Mutating an antibody Fv against an EfeO-type cupredoxin-like protein

The target is an EfeO-type cupredoxin-like domain-containing protein from Actinophytocola sp.

Target sequence: MAGCGAESTNTPGTTSDASSSPTGETDAASAAAVSFTVEGGERVSGPEQIDVAVGETVAIEVTSDTADEVHVHGYNKTVALPPGEPATLEFDAAIAGVWEIELHDSGALLTELRVTP

Starting Fv, numbered sequentially along each chain: VH: DVQLQESGPSLVKPSQTLSLTCSVTGDTIKSARRSWIRKFPGNRLEYMGYVKSDGDAYYNPSLKSRISITRDTSKNQYYLDLNSVTTEDTATYYCANYSLSYWGQGTLVTVSA VL: DIVLTQSPATLSVTPGNSVSLSCRASQSVVEELHWYQQKSHESPRLLIKFADESLSGIPSRFSGSGSGTDFTLSINSVETEDFGMYFCQQYFYYPFTFGGGTKLEIK

Every structure and change in binding described here is predicted, not measured.

With light tyrosine 93 changed to valine in CDR-L3, the binder is predicted to hold the target more firmly. Both side chains rest against target Asn10, so the contacts don't explain the gain. This mutant becomes the running best.

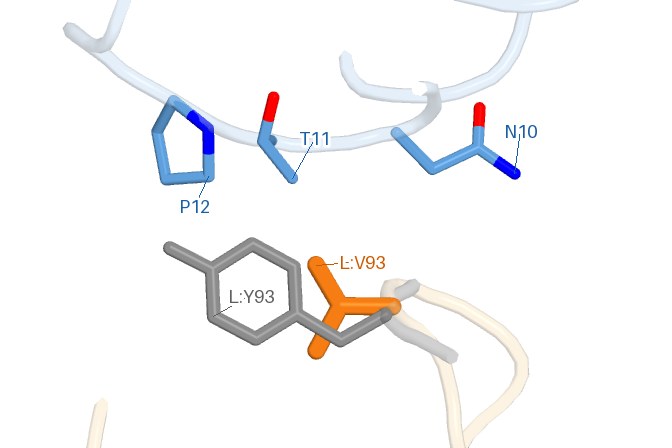
Light tyrosine 93 (gray) to valine (orange), with target Asn10, Thr11 and Pro12 (blue). Dashes in these pictures mark polar contacts in a single prediction; the text follows the consensus of the predictions, so the two can differ.

My guess from the prediction is that heavy serine 99 to histidine, in CDR-H3, greatly weakens binding. The serine lies against target His104, while the mutant cannot be placed reliably. There may be too little room for a ring, and serine stays.

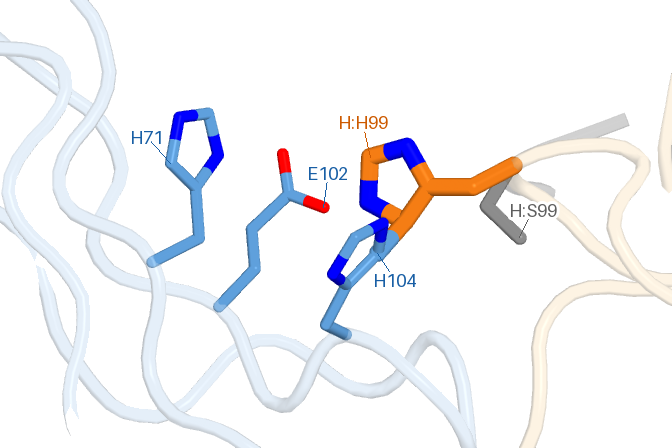
Heavy serine 99 to histidine, with target His71, Glu102 and His104.

Our model suggests that heavy arginine 33 to leucine, in CDR-H1, severely hinders recognition. The arginine forms salt bridges with target Glu100 and Glu102 and hydrogen bonds to the backbone of target Gly107. Leucine can do neither, which probably explains why no convincing complex emerges. Arginine is kept.

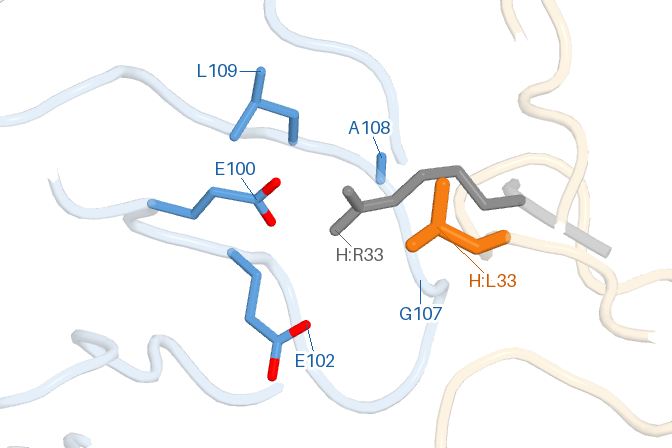
Heavy arginine 33 to leucine, overlaid on the earlier pose, with target Glu100, Glu102 and Gly107.

Predicted affinity for the light glutamate 53 to tryptophan mutant goes down sharply. This CDR-L2 mutation replaces a like charge near target Glu69 with a ring that touches it. However, the binder shifts and heavy Arg33 loses its salt bridge to target Glu102, among other contacts. The bulk seems to cost more than charge relief gains, so glutamate remains.

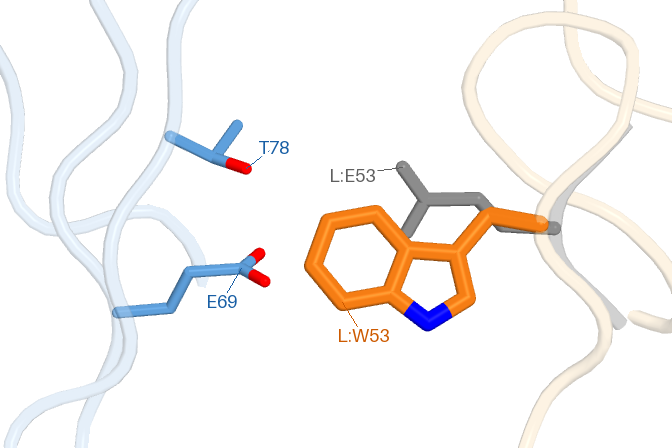
Light glutamate 53 to tryptophan, with target Glu69 and Thr78.

The computed effect of heavy serine 99 to tyrosine on binding is strongly detrimental. As with histidine, replacing the serine beside target His104 leaves no dependable pose. Both results suggest a tight space, and the running best is unchanged.

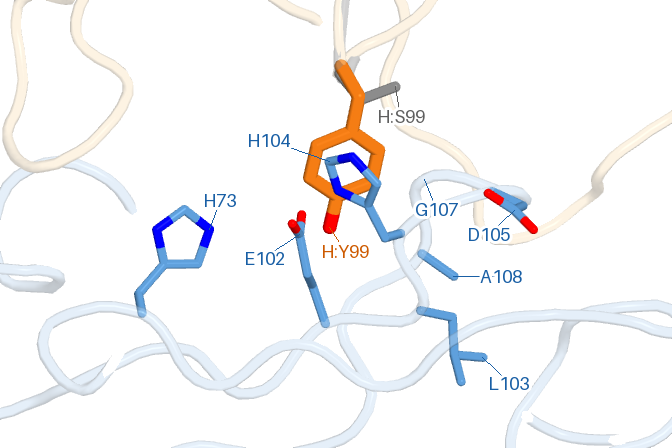
Heavy serine 99 to tyrosine, overlaid on the earlier pose, with target His73, Glu102 and His104.

Once light phenylalanine 92 becomes threonine in CDR-L3, the binder is expected to grip more tightly than the running best does. The phenylalanine sits against target Gly74 and Trp99, which threonine only grazes. Elsewhere, light Glu32 gains a hydrogen bond to target His71 and light Tyr94 meets target Thr11 and Pro12, although heavy-chain contacts with target Gly41 and Glu102 are lost. A smaller residue may let the light chain settle better. Threonine is carried forward alongside light Val93.

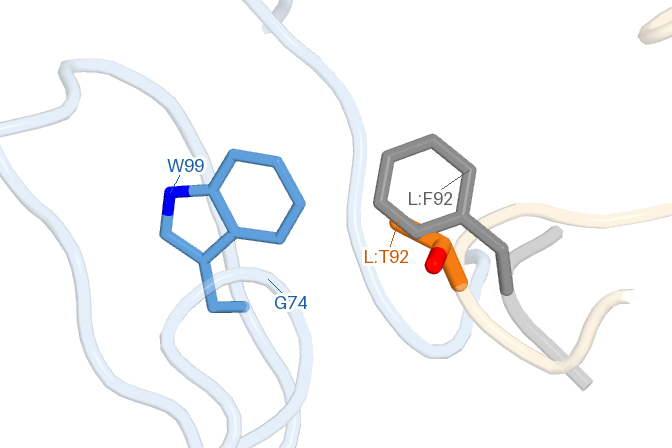
Light phenylalanine 92 to threonine, with target Gly74 and Trp99.

With heavy tyrosine 59 changed to arginine in CDR-H2, the modelled binder holds the target about as firmly. Neither residue keeps a lasting contact with the target, which fits a neutral result despite some reshuffling elsewhere. The mutation is not kept.

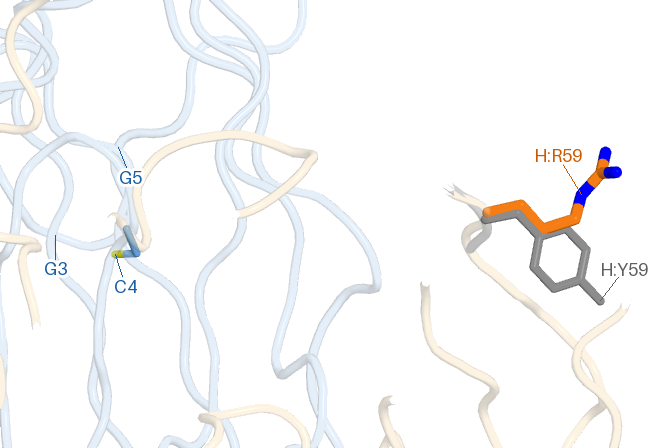
Heavy tyrosine 59 to arginine, with target Gly3, Cys4 and Gly5.

Going by the prediction, my guess is that light tyrosine 94 to histidine, in CDR-L3, strengthens binding. The tyrosine lies along target Asn10 to Pro12 and hydrogen bonds to target Glu100, whereas histidine merely brushes that glutamate. The binder moves, bringing heavy Tyr98 against target Glu100 and Glu102, and light Val93 against target Trp99. The benefit plausibly comes from this reseating more than from histidine's own contacts. It joins the running best.

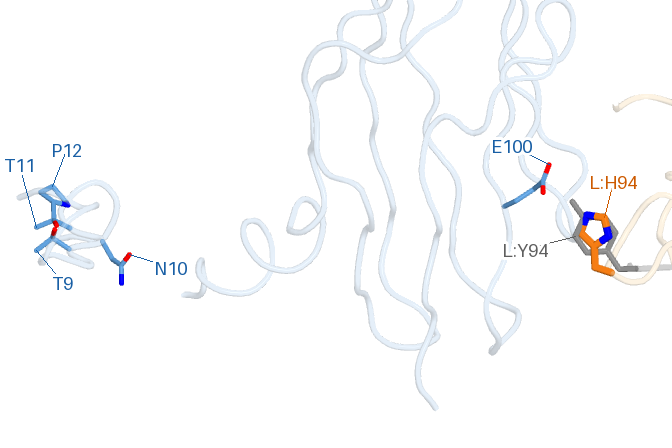
Light tyrosine 94 to histidine, with target Asn10, Thr11, Pro12 and Glu100.

Our model suggests that heavy tyrosine 98 to phenylalanine, in CDR-H3, hinders recognition. Removing the hydroxyl removes a hydrogen bond to target Glu100, and the ring now only skims target Glu100 and Glu102. New polar contacts from light His94 and heavy Arg33 to those glutamates apparently fail to compensate. Tyrosine stays.

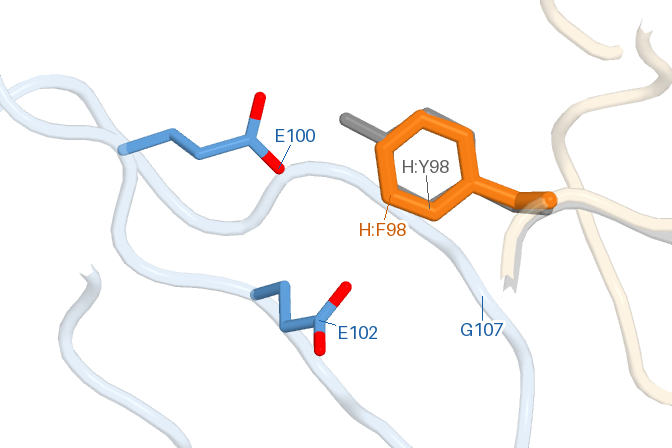
Heavy tyrosine 98 to phenylalanine, with target Glu100, Glu102 and Gly107.

Predicted affinity for the light phenylalanine 96 to tyrosine mutant falls steeply. This CDR-L3 phenylalanine hardly reaches target His73, while tyrosine hydrogen bonds to target Glu100. But the pose changes, and heavy Arg33 and light Glu32 lose their bonds to the target backbone at Gly107 and Asn76, respectively. The new bond may pull the binder out of a better arrangement, and the mutation is dropped.

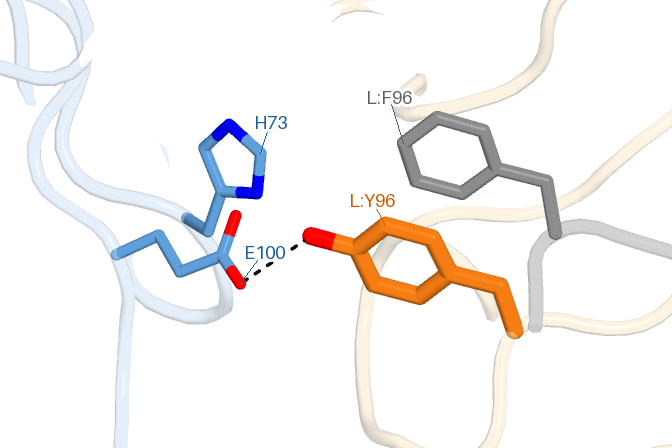
Light phenylalanine 96 to tyrosine, with target His73 and Glu100.

The predicted effect of light valine 93 to glycine on binding is very unfavorable. Valine now rests on target Trp99, while glycine makes only glancing contact there and at target Val98. Lost hydrophobic packing and a floppier loop are both plausible causes. Given the earlier tyrosine, a compact side chain seems to suit this position, and valine is retained.

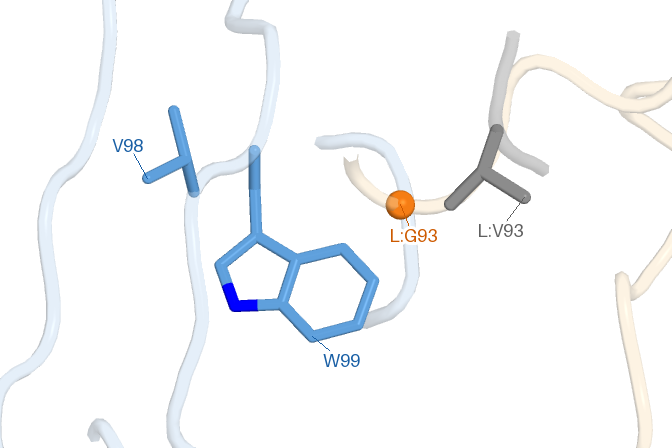
Light valine 93 to glycine, with target Val98 and Trp99.

Once heavy aspartate 56 becomes serine in CDR-H2, the binder is expected to grip about as tightly as the running best does. Neither side chain engages the target consistently, so this charge probably matters little. Aspartate remains.

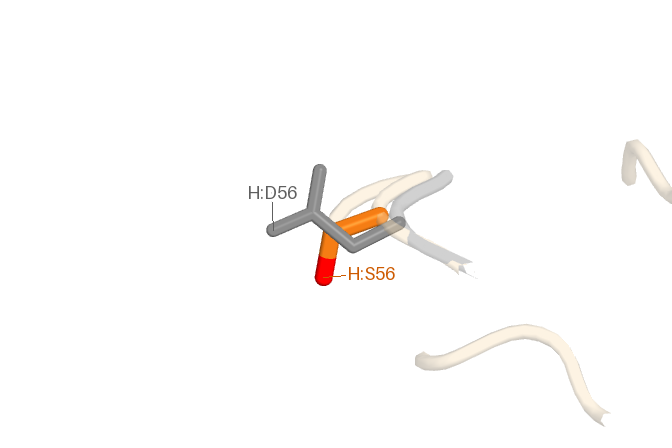
Heavy aspartate 56 to serine, with no target residue near enough to draw.

With heavy tyrosine 98 changed to serine, the binder is predicted to hold the target far less firmly. Serine keeps neither the hydrogen bond to target Glu100 nor the packing against it and target Glu102. The binder also shifts, losing bonds to target Gly107 and Asn76. Together with the milder phenylalanine result, this suggests that both the ring and the hydroxyl at its tip matter. Tyrosine is kept.

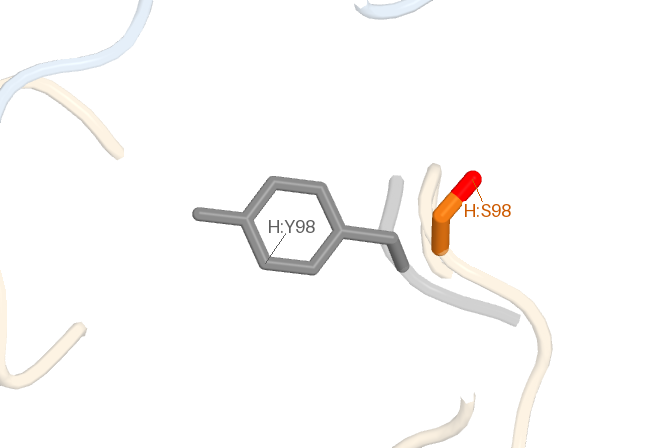
Heavy tyrosine 98 to serine, with the old binder overlaid on the new pose and no target residue near enough to draw.

My guess from the model is that light phenylalanine 50 to tyrosine, in CDR-L2, weakens binding a great deal. The phenylalanine nestles against target His71 and His104, but the mutant has no trustworthy pose. Perhaps the added hydroxyl lacks room or a bonding partner there. Phenylalanine stays.

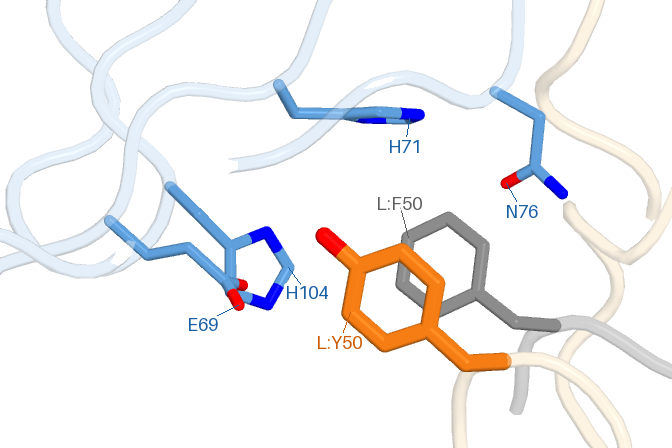
Light phenylalanine 50 to tyrosine, with target Glu69, His71, Asn76 and His104.

Our model suggests that light tyrosine 91 to glutamate, in CDR-L3, badly hinders recognition. The tyrosine fits against target His71, His73, Glu102 and His104, hydrogen bonding to that glutamate and, through its backbone, to target His73. The mutant's placement is uncertain, likely because it loses the ring and brings a negative charge toward an acidic patch. It is set aside.

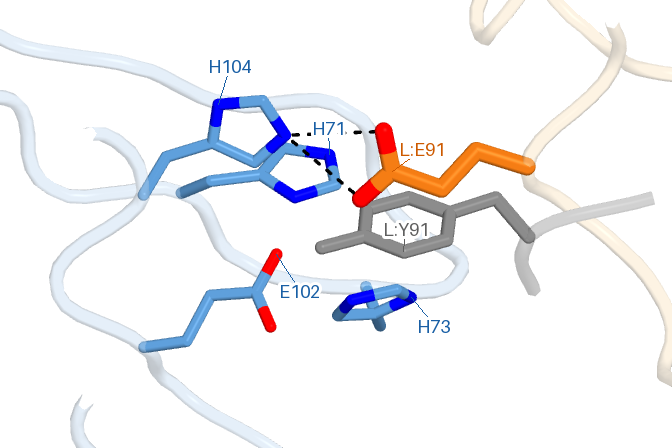
Light tyrosine 91 to glutamate, with target His71, His73, Glu102 and His104.

Predicted affinity for the light threonine 92 to glutamate mutant drops far below the running best. Threonine sits lightly by target His73, Gly74 and Trp99, and glutamate yields no reliable complex. Since threonine also beats phenylalanine, I infer a preference for something small and uncharged. Threonine remains.

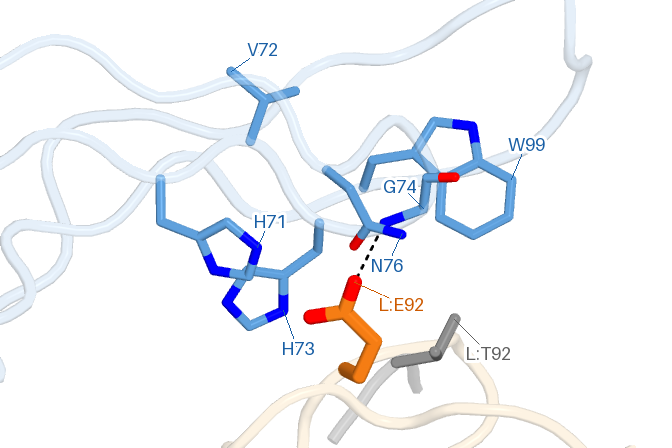
Light threonine 92 to glutamate, with target His73, Gly74 and Trp99.

The computed effect of light glutamate 31 to valine, in CDR-L1, is highly detrimental to binding. A hydrogen bond to target Asn76 gives way to simple packing, and heavy Tyr98 no longer rests against target Glu100. A branched, nonpolar group may sit poorly beside the asparagine's amide. The mutation is not adopted.

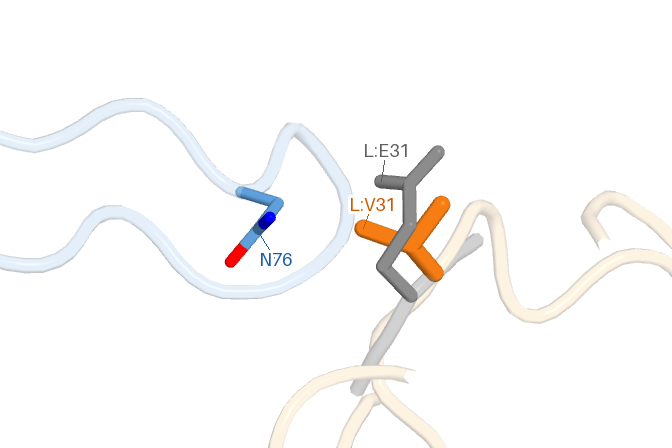
Light glutamate 31 to valine, with target Asn76.

Once light glutamate 31 becomes glycine, the binder is expected to grip about as tightly as the running best does. The hydrogen bond to target Asn76 goes here too, so its loss alone cannot explain the valine result. In the shifted pose, heavy Tyr98 leaves target Glu102, but heavy Arg33 bridges to it and light Val30 meets target Asn76, perhaps balancing the losses. Glutamate stays.

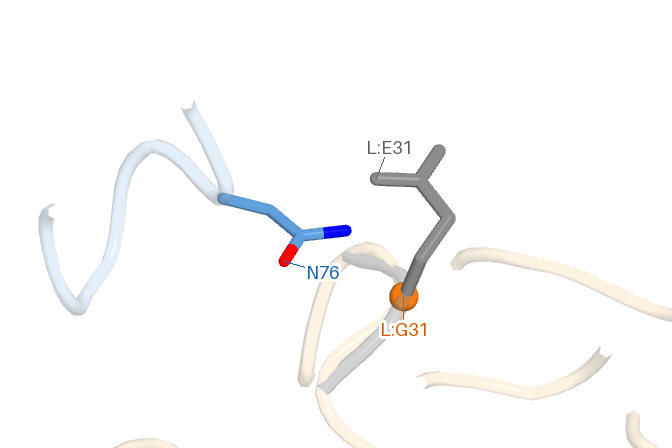
Light glutamate 31 to glycine, with the old binder overlaid on the new pose and target Asn76 drawn.

The overall best carries light phenylalanine 92 to threonine, tyrosine 93 to valine and tyrosine 94 to histidine. It is predicted to bind far better than the start, with a confidently modelled interface.

Final sequence: VH: DVQLQESGPSLVKPSQTLSLTCSVTGDTIKSARRSWIRKFPGNRLEYMGYVKSDGDAYYNPSLKSRISITRDTSKNQYYLDLNSVTTEDTATYYCANYSLSYWGQGTLVTVSA VL: DIVLTQSPATLSVTPGNSVSLSCRASQSVVEELHWYQQKSHESPRLLIKFADESLSGIPSRFSGSGSGTDFTLSINSVETEDFGMYFCQQYTVHPFTFGGGTKLEIK

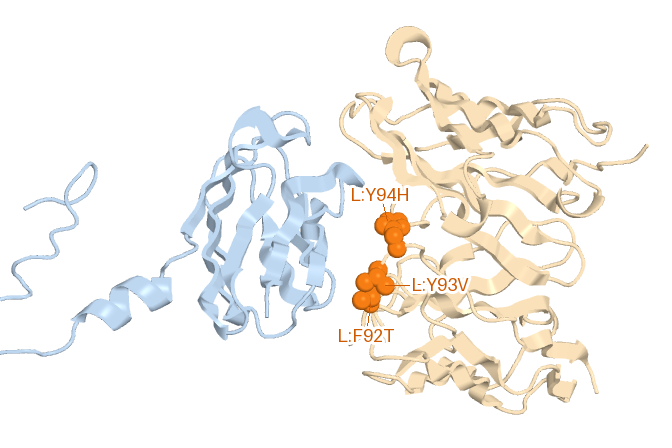
The final complex, with the target pale blue, the binder pale orange and the mutated side chains as orange spheres.

For this target, the predictions favor a positive charge and hydrogen bond donors facing its Glu100 and Glu102, supplied by heavy Arg33, heavy Tyr98 and light Tyr91. Against the target's histidines they favor aromatic rings, specifically light Phe50 and Tyr91, with light Glu32 bonding to target His71 and the nearby backbone. Along light 92 to 94 they prefer less bulk: a small neutral residue at 92, a compact hydrophobe at 93 for target Trp99, and histidine over tyrosine at 94.

They disfavor rings at heavy 99, tryptophan at light 53, glutamate at light 91 or 92, valine at light 31 and glycine at light 93. Even an added hydroxyl at light 50 or 96 is predicted to be costly, so weigh any new contact against what it displaces elsewhere.